# Designing a minibinder for a bacterial GNAT family acetyltransferase

The target was a GNAT family acetyltransferase from bacteria.

Target sequence: MELVLLADKPEAIPQIAKWYNDEWGTPTLNQGANDSSRSTLTLESKLKDYLNRDKLPQILLATHQDEGCGTQVIASAQLRFQEMTTYPETSHWLGGVYVDKAHRGKAIGQCLINGILDLARQHQVSELYLQTEDHSGGLYKKMGWKAVEQVTYHGVKVLVMKLKLNDFYCEQQRQA

Starting binder sequence: MKEFEKAMESMSEDEAERMIEMLDEMLERGDLSEEERKMVVMKIRLLLFYFFLEFPYNDYASQ

Co-folded model of the target and the binder:
């Protein structure tokens, strides 16, 4: 499994748009009717905004070599600005975490999130936010993210969590 | 709703932001039935997703 930027594999955009639409978008029943076709094209257009290498936002992909099928994209996550409008426009966020259903239960999400943390450090991000409906913090708590607040955001109760990248990095580095 | 999905096809980002503000105001008034409240929340979710790629919650894919 390798981690690559969307900018280095832009042909992945239709796959990610399909994943997003199937999980969070309009029902697939309307795809053949053409009434909803603009929504898919809109998603692909929005994903093009993530084709950056030297600035944010970015999407990080996990890829797998499958015999007979070549390189397959199996997961994606966003490193972006302001996922909640109640936070500063300059705040940095982990978002859009998705793992292909056939590859779940293999710690691929954790590996991808660690890759996002490395990417954030490369862009000199000092702290990263996320929102979750799992009020225990789930995987993110196990990875060292700390609870910031519970809030109702657009009618949904969410937990906002934060990871300080310098503190986490400093703990790993001080042993040297 | 199908009608709401068709309306989104012709919206600008500014119009989507204003629609989200209107839907939030409906939620804050608190005079909606539970079914109406769920519908308003779903409309906001779709607007956030399609216009801003915002996922207020996305834990089920993180495993």
């Amino acid at each position: 499994m390798e981690l690559v930027l969307l900018a280095d594999k832009p042909e992945a955009i239709p796959q990610i748009a399909k994943w997003y639409n199937d999980e969070w978008g309009t029902p697939t029943l309307n795809q053949g009717a053409n009434d909803s076709s603009r929504s898919t094209l809109t998603l692909e257009s929005k994903l093009k905004d993530y084709l950056n290498r030297d600035k944010l936002p970015q999407i990080l992909l996990a890829t797998h070599q499958d015999e007979g099928c070549g390189t397959q994209v199996i997961a994606s996550a966003q490193l972006r600005f302001q996922e909640m409008t109640t936070y500063p426009e300059t705040s940095h966020w982990l978002g859009g975490v998705y793992v292909d259903k056939a590859h779940r239960g293999k710690a691929i999400g954790q590996c991808l999130i660690n890759g996002i943390l490395d990417l954030a450090r490369q862009h000199q991000v000092s702290e990263l936010y996320l929102q979750t409906e799992d009020h225990s913090g789930g995987l993110y708590k196990k990875m060292g993210w700390k609870a910031v607040e519970q809030v109702t955001y657009h009618g949904v109760k969410v937990l906002v969590m934060k990871l300080k990248l310098n503190d986490f990095y400093c703990e790993q580095q001080r042993q040297a | 709703m199908k009608e709401f999905e068709k309306a989104m096809e012709s919206m600008s980002e500014d119009e989507a932001e204003r629609m989200i503000e209107m839907l939030d105001e409906m939620l804050e008034r608190g005079d909606l039935s539970e079914e109406e409240r769920k519908m308003v929340v779903m409309k906001i979710r779709l607007l956030l997703f399609y216009f801003f790629l915002e996922f207020p919650y996305n834990d089920y894919a993180s495993q």

Every structure and every effect on binding described here came from a prediction model, not from an experiment.

## Round 1: E5K/Y50K

E5K/Y50K was expected to be a weaker binder than the starting design, which remained the incumbent. In the binder's third helix, Y50 had hydrogen-bonded to the target's N21 and T26 backbone while resting against G25, S39 and L43. Lysine, lacking the broad ring, only grazed the target, which may explain the decline. In the first helix, position 5 traded target T26 for P27.

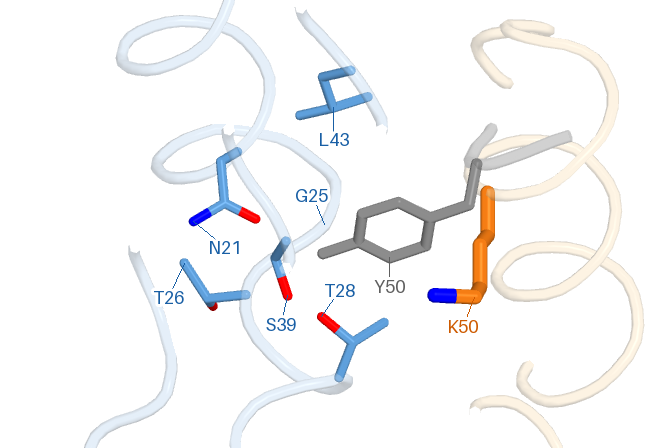
Y50K near target N21, G25, T26, S39 and L43, with the old side chain gray, the new one orange and target residues blue. The close-ups each come from a single predicted structure, whose polar contacts are dashed; the description keeps to bonds found in a majority of the models.

## Round 2: L46R/L48F

With L46R/L48F, the design was far less likely to bind, by the model. Both sites lay in the third helix. Phenylalanine kept position 48 against the target's H154, but arginine lost the packing of binder L46 on target G25. Binder Y50 also let go of target N21 and G25, so a long, charged side chain may have unsettled this patch.

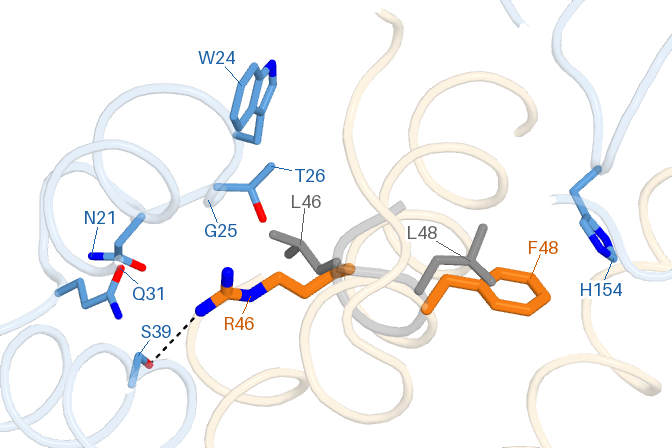
L46R/L48F with target G25, T26, S39 and H154.

## Round 3: E5S/P56H

E5S/P56H left predicted binding essentially unchanged and was not kept. In the binder's tail loop, histidine packed on the target's V156, which proline had not engaged. Serine at position 5 moved from target T26 to L29, and binder Y50 lost target L43, so gains and losses may have cancelled.

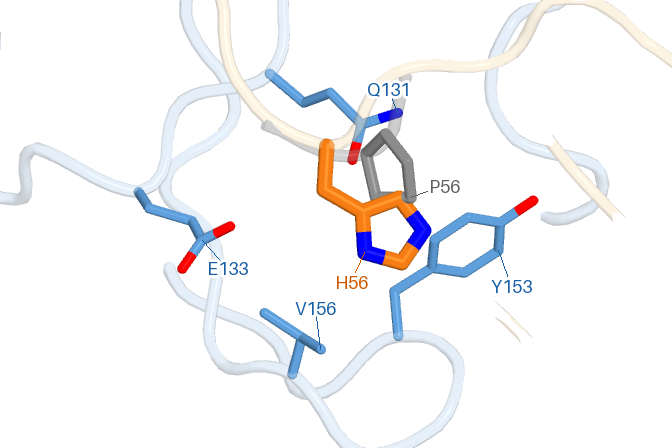
P56H beside target Q131, E133, Y153 and V156.

## Round 4: P56I

P56I was predicted to stabilize the complex and became the incumbent. Proline had only brushed the target's Q131, T132 and V158, whereas isoleucine settled against E133 and V156. Its branched hydrocarbon side chain probably covered this surface better than proline's compact ring.

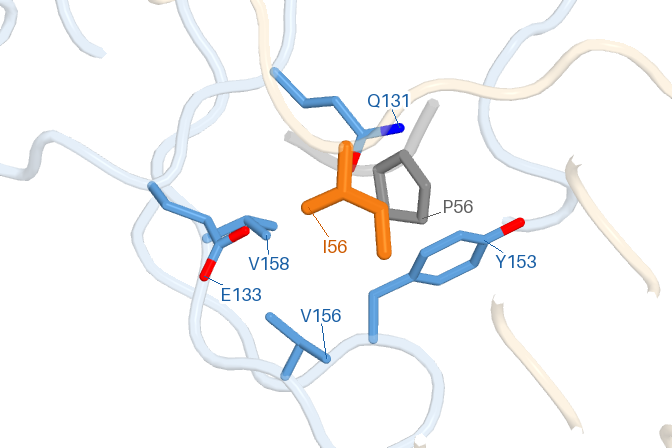
P56I among target Q131, E133, Y153, V156 and V158.

## Round 5: F51I/I56Q

F51I/I56Q produced what was expected to be a much weaker binder. Position 51, in the third helix, kept its backbone hydrogen bond to target K46. Glutamine stayed on target V156 and bonded to the Y153 backbone, but left E133. The salt bridge from binder R45 to E133 also vanished, as did the backbone bond from binder F52 to target R80. The new polar contact apparently could not compensate.

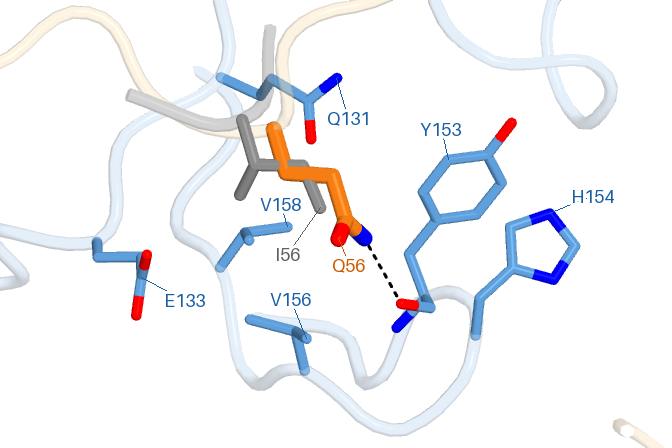
I56Q with target E133, Y153 and V156.

## Round 6: K43M/I56P

The model rated K43M/I56P less likely to bind than the incumbent. Binder position 43, in the third helix, had no persistent target contact with either side chain. The restored proline touched target E133 but not V156, so undoing round 4 was the likelier cause.

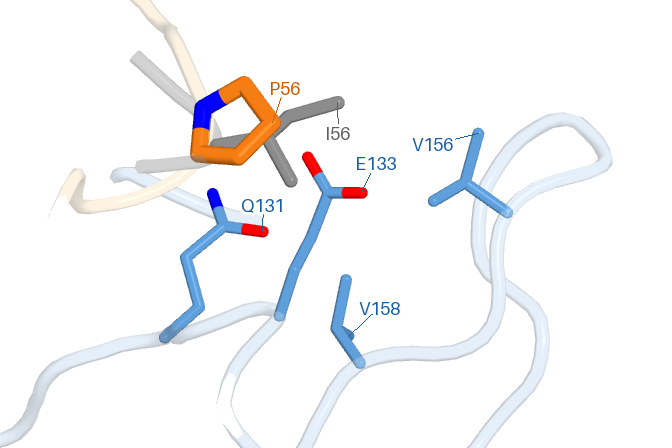
I56P near target Q131, E133, V156 and V158.

## Round 7: L27M/F49P

L27M/F49P was predicted to destabilize the complex severely, and the model could not place the binder reliably. Binder L27, in the second helix, had hardly touched the target, but F49 had nestled among target Y20, N21, W24, G25 and L43. Proline removed that ring and, lacking a backbone NH, could also have disrupted the third helix, making it the main suspect.

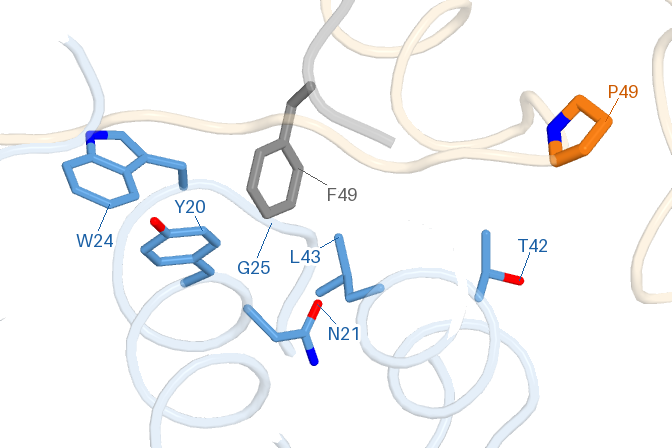
F49P laid onto the earlier design's pose, near target Y20, N21, W24, G25 and L43.

## Round 8: N58L

N58L was expected to make a weaker binder. This tail residue lost a backbone hydrogen bond to the target's Y140 and packed on W24 instead. Contacts shifted elsewhere too: binder I56 reached target Y153, while binder E54 left target E83. Leucine may have drawn the loop into a less favorable arrangement.

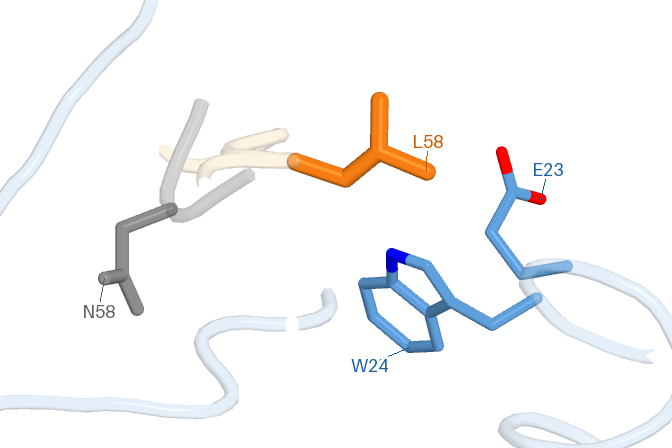
N58L near target E23 and W24, with the old binder laid onto the new pose.

## Round 9: I44V/L46M

For I44V/L46M, the modelled likelihood of binding fell sharply. Both mutations were conservative changes in the third helix. Valine still touched the target's H154, but methionine moved from G25 to T26, and binder Y50 lost target N21, G25 and L43. As in round 2, replacing L46 coincided with a loosened Y50, suggesting that leucine helped seat the tyrosine.

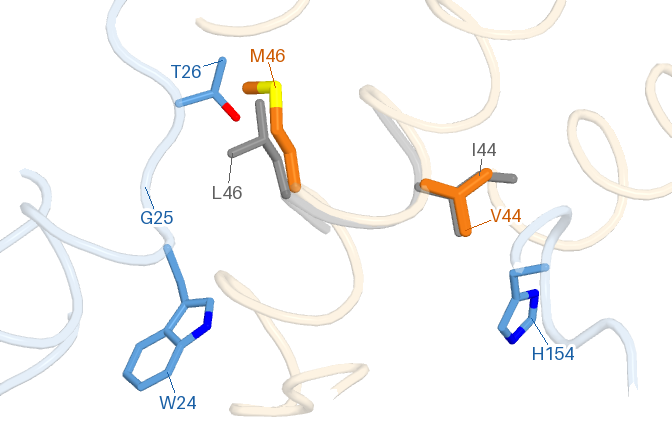
I44V/L46M with target W24, G25, T26 and H154.

## Round 10: R45F/Y60K

R45F/Y60K was predicted to be strongly destabilizing. In the third helix, phenylalanine preserved the packing of binder R45 on target V156 but could not form its salt bridge with E133. In the tail, lysine made a backbone hydrogen bond to target R104, which tyrosine had only skimmed. Binder L46 also left target G25. The lost charge pair plausibly contributed, though neither mutation was tested alone.

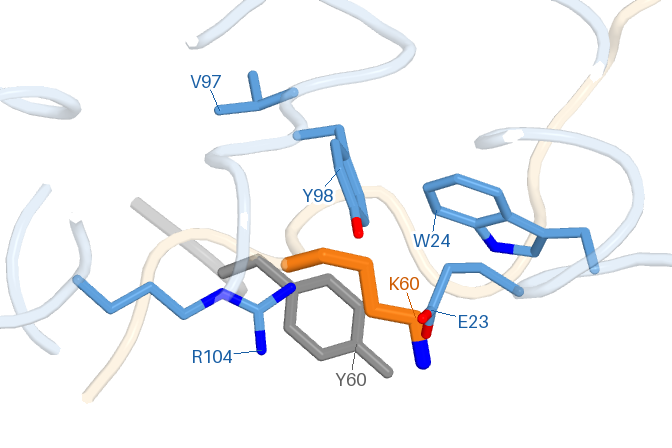
Y60K near target E23, W24, V97 and R104.

## Round 11: R45H/Q63W

The R45H/Q63W variant was expected to bind more weakly. Histidine packed on the target's H154 and V156 and bonded to the H154 backbone, while the terminal tryptophan gained a backbone hydrogen bond to target G105. However, the salt bridge to target E133 was gone, perhaps because histidine is shorter than arginine and mostly uncharged. Binder F55 also lost its backbone bond to target E83.

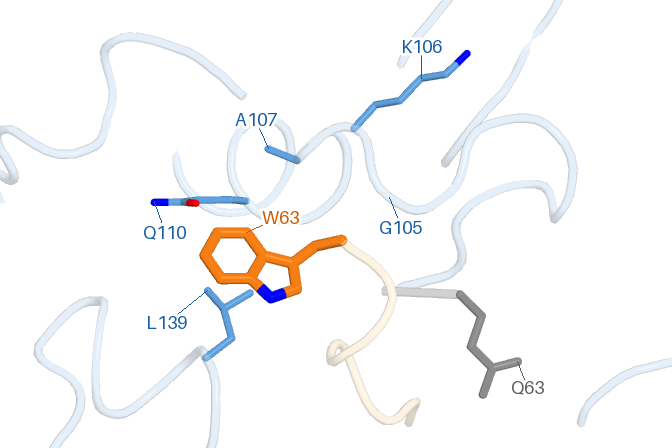
Q63W near target G105, K106 and L139, with the old binder laid onto the new pose.

## Round 12: F49Y/F52Y

F49Y/F52Y made binding much less likely, according to the model. Position 52, at the end of the third helix, kept its backbone bond to target R80. Binder Y49 formed hydrogen bonds with target Y20 and N21 but lost L43, while binder Y50 lost target N21 and G25. The added hydroxyl may have competed with its neighbor for N21.

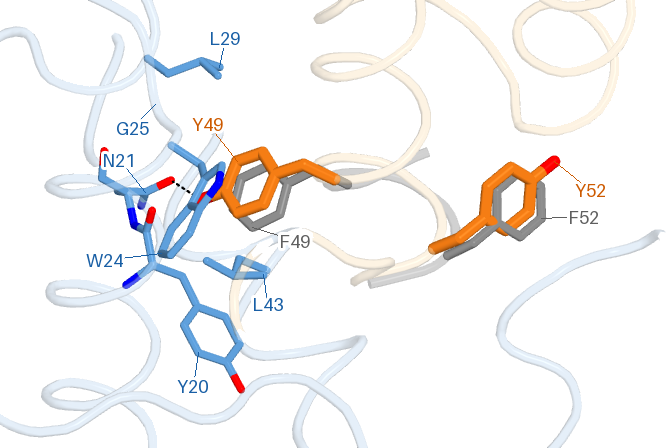
F49Y/F52Y with target Y20, N21, W24, G25 and L43.

## Round 13: L53F/Y57G

L53F/Y57G was expected to be a stronger binder and took over as the incumbent, retaining I56. Just past the third helix, leucine had touched the target's K46 and Y50. Phenylalanine added Y20, L43 and L47 and kept the backbone bond to R80, apparently filling a largely hydrophobic pocket. Glycine gave up packing on target E133 for a backbone hydrogen bond to Q131, perhaps helped by its flexibility. Either mutation, or both, could have driven the gain.

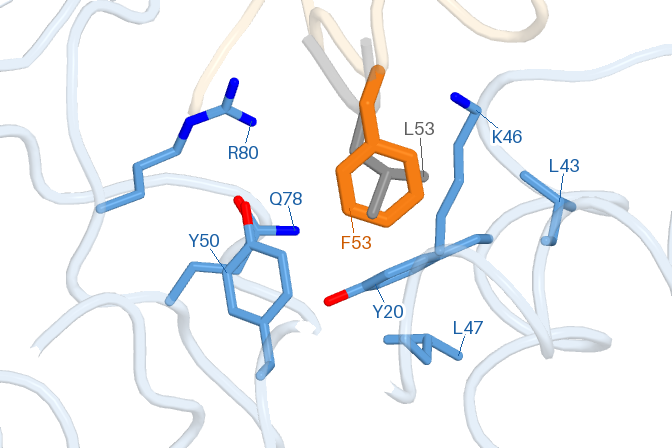
L53F among target Y20, L43, K46, L47, Y50 and R80.

## Round 14: F53S

F53S was predicted to destabilize the complex. Serine retained the backbone bond to target R80 but lost all the ring's packing on target Y20, L43, K46, L47 and Y50. Since this mutation came alone, it supported the idea that the pocket needed a bulky hydrophobic side chain.

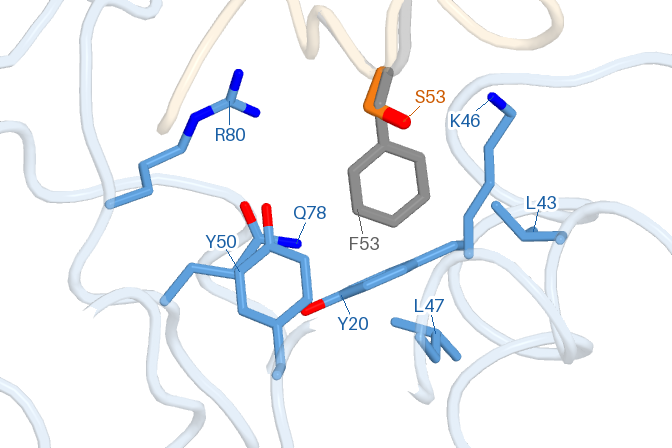
F53S with target Y20, L43, K46, L47, Y50 and R80.

## Round 15: F55I/N58H

With F55I/N58H, the design was about as likely to bind as before, by the model, and the incumbent stayed. Isoleucine kept target W24 and the backbone bond to Q131 but lost Y20 and G96. Histidine gave up asparagine's hydrogen bonds to the target's L94 and V97 backbone, stayed against V97 and added W24. That new packing may have offset the losses in the tail.

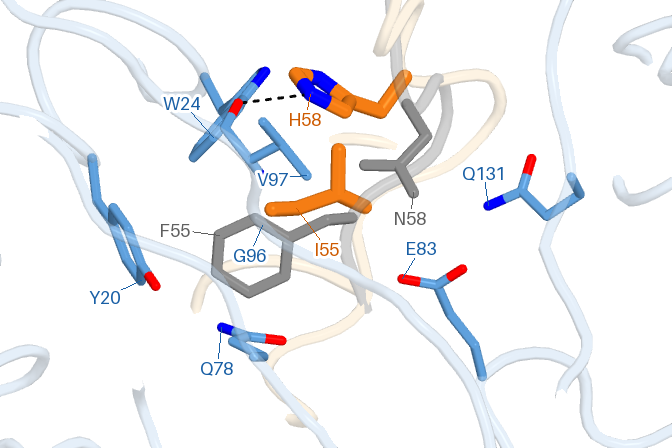
F55I/N58H near target Y20, W24, G96, V97 and Q131.

## Round 16: V41A/L48M

V41A/L48M gave a design expected to be a weaker binder. These third-helix positions still touched the target's G155 and H154, respectively, so their own contacts did not explain the result. Farther away, binder Y50 lost target L43, and binder F55 and Q63 lost backbone bonds to target Q131 and G105.

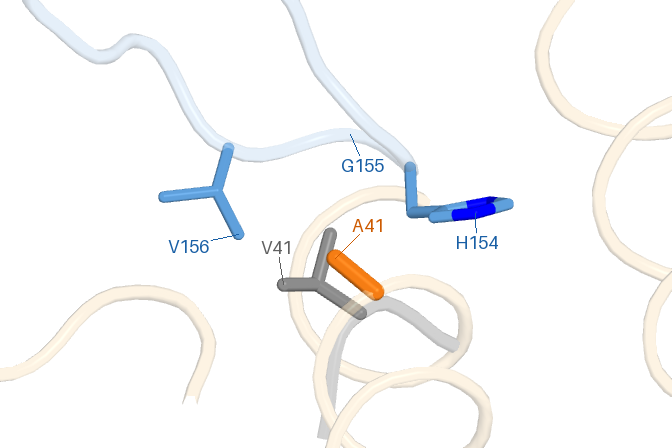
V41A beside target H154, G155 and V156.

## Round 17: R37A/A61E

R37A/A61E had no appreciable effect on predicted stability and was not carried forward. Alanine removed the hydrogen bond from binder R37, in the third helix, to the target's G155 backbone. In the tail, position 61 switched from target Y140 to L139. Neither original contact appeared essential.

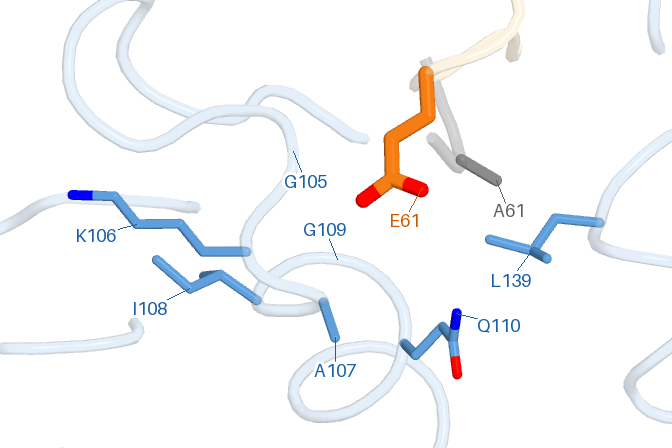
A61E near target K106, G109 and L139, with the old binder laid onto the new pose.

## Round 18: F51L

F51L was expected to be neither a stronger nor a weaker binder, leaving the incumbent in place. Phenylalanine had barely reached the target's K46, and leucine contacted it through a backbone hydrogen bond. The ring seemed to contribute little to the interface.

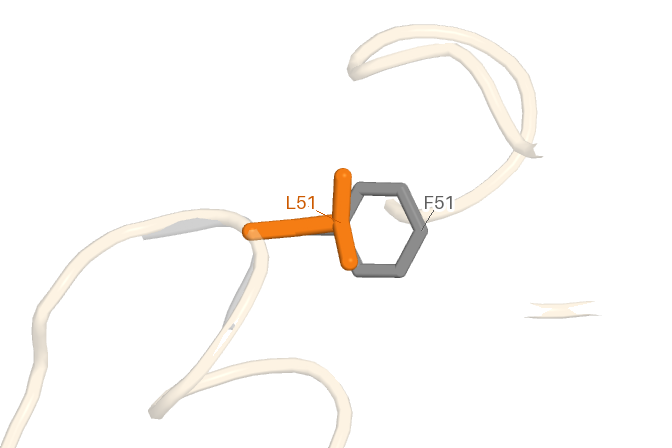
F51L, with no target residue close enough to be drawn.

## Round 19: R45Y/F51E

R45Y/F51E was less likely to bind, by the model. Glutamate made a backbone bond to target K46, as leucine had. Tyrosine turned toward target W24, abandoning V156 and the E133 salt bridge. Every replacement of binder R45 had lost that bridge and fared worse, although each came with a second mutation.

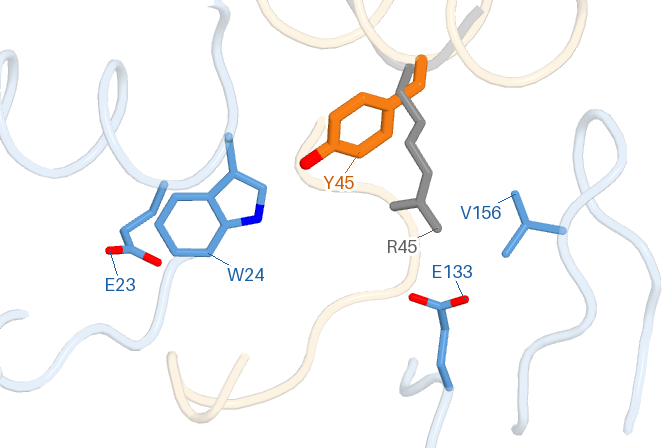
R45Y with target E23, W24, E133 and V156.

## What the predictions favor

The best design came from round 13 and carried L53F/P56I/Y57G. It was expected to be a much stronger binder than the start, and its interface was predicted with confidence.

Final binder sequence: MKEFEKAMESMSEDEAERMIEMLDEMLERGDLSEEERKMVVMKIRLLLFYFFFEFIGNDYASQ

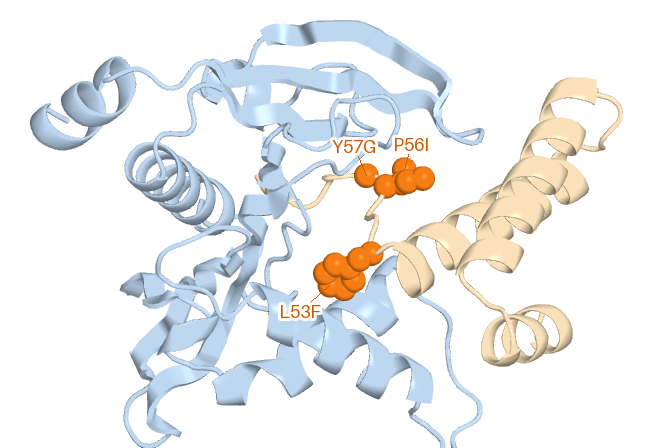
The final complex, with the target pale blue, the binder pale orange and the side chains that differ from the start as orange spheres.

The predictions favored a hydrophobic and aromatic cluster on the binder's third helix: L46 against target G25 and T26, F49 against target Y20, W24 and L43, and Y50 bonding to target N21 and the T26 backbone. On the same helix, they favored R45 paired with target E133, and hydrophobic V41, I44 and L48 along target H154 and G155.

In the binder's tail, the model preferred a large hydrophobic side chain at 53 for the pocket around target L43, L47 and Y50, and isoleucine at 56 against target V156. Glycine at 57 suited a backbone bond to target Q131, though it was never tested alone. Binder positions 37, 51 and 61 looked more tolerant, and I55 with H58 was accepted as a pair.

The predictions argued against serine at binder position 53, leucine at 58 and proline at 56. With less certainty, because those mutations came in pairs, they also argued against replacing L46 or R45, putting proline or tyrosine at 49, or putting lysine at 50. Extra hydrogen bonds were no guarantee of better predicted binding when the existing packing or salt bridge was lost.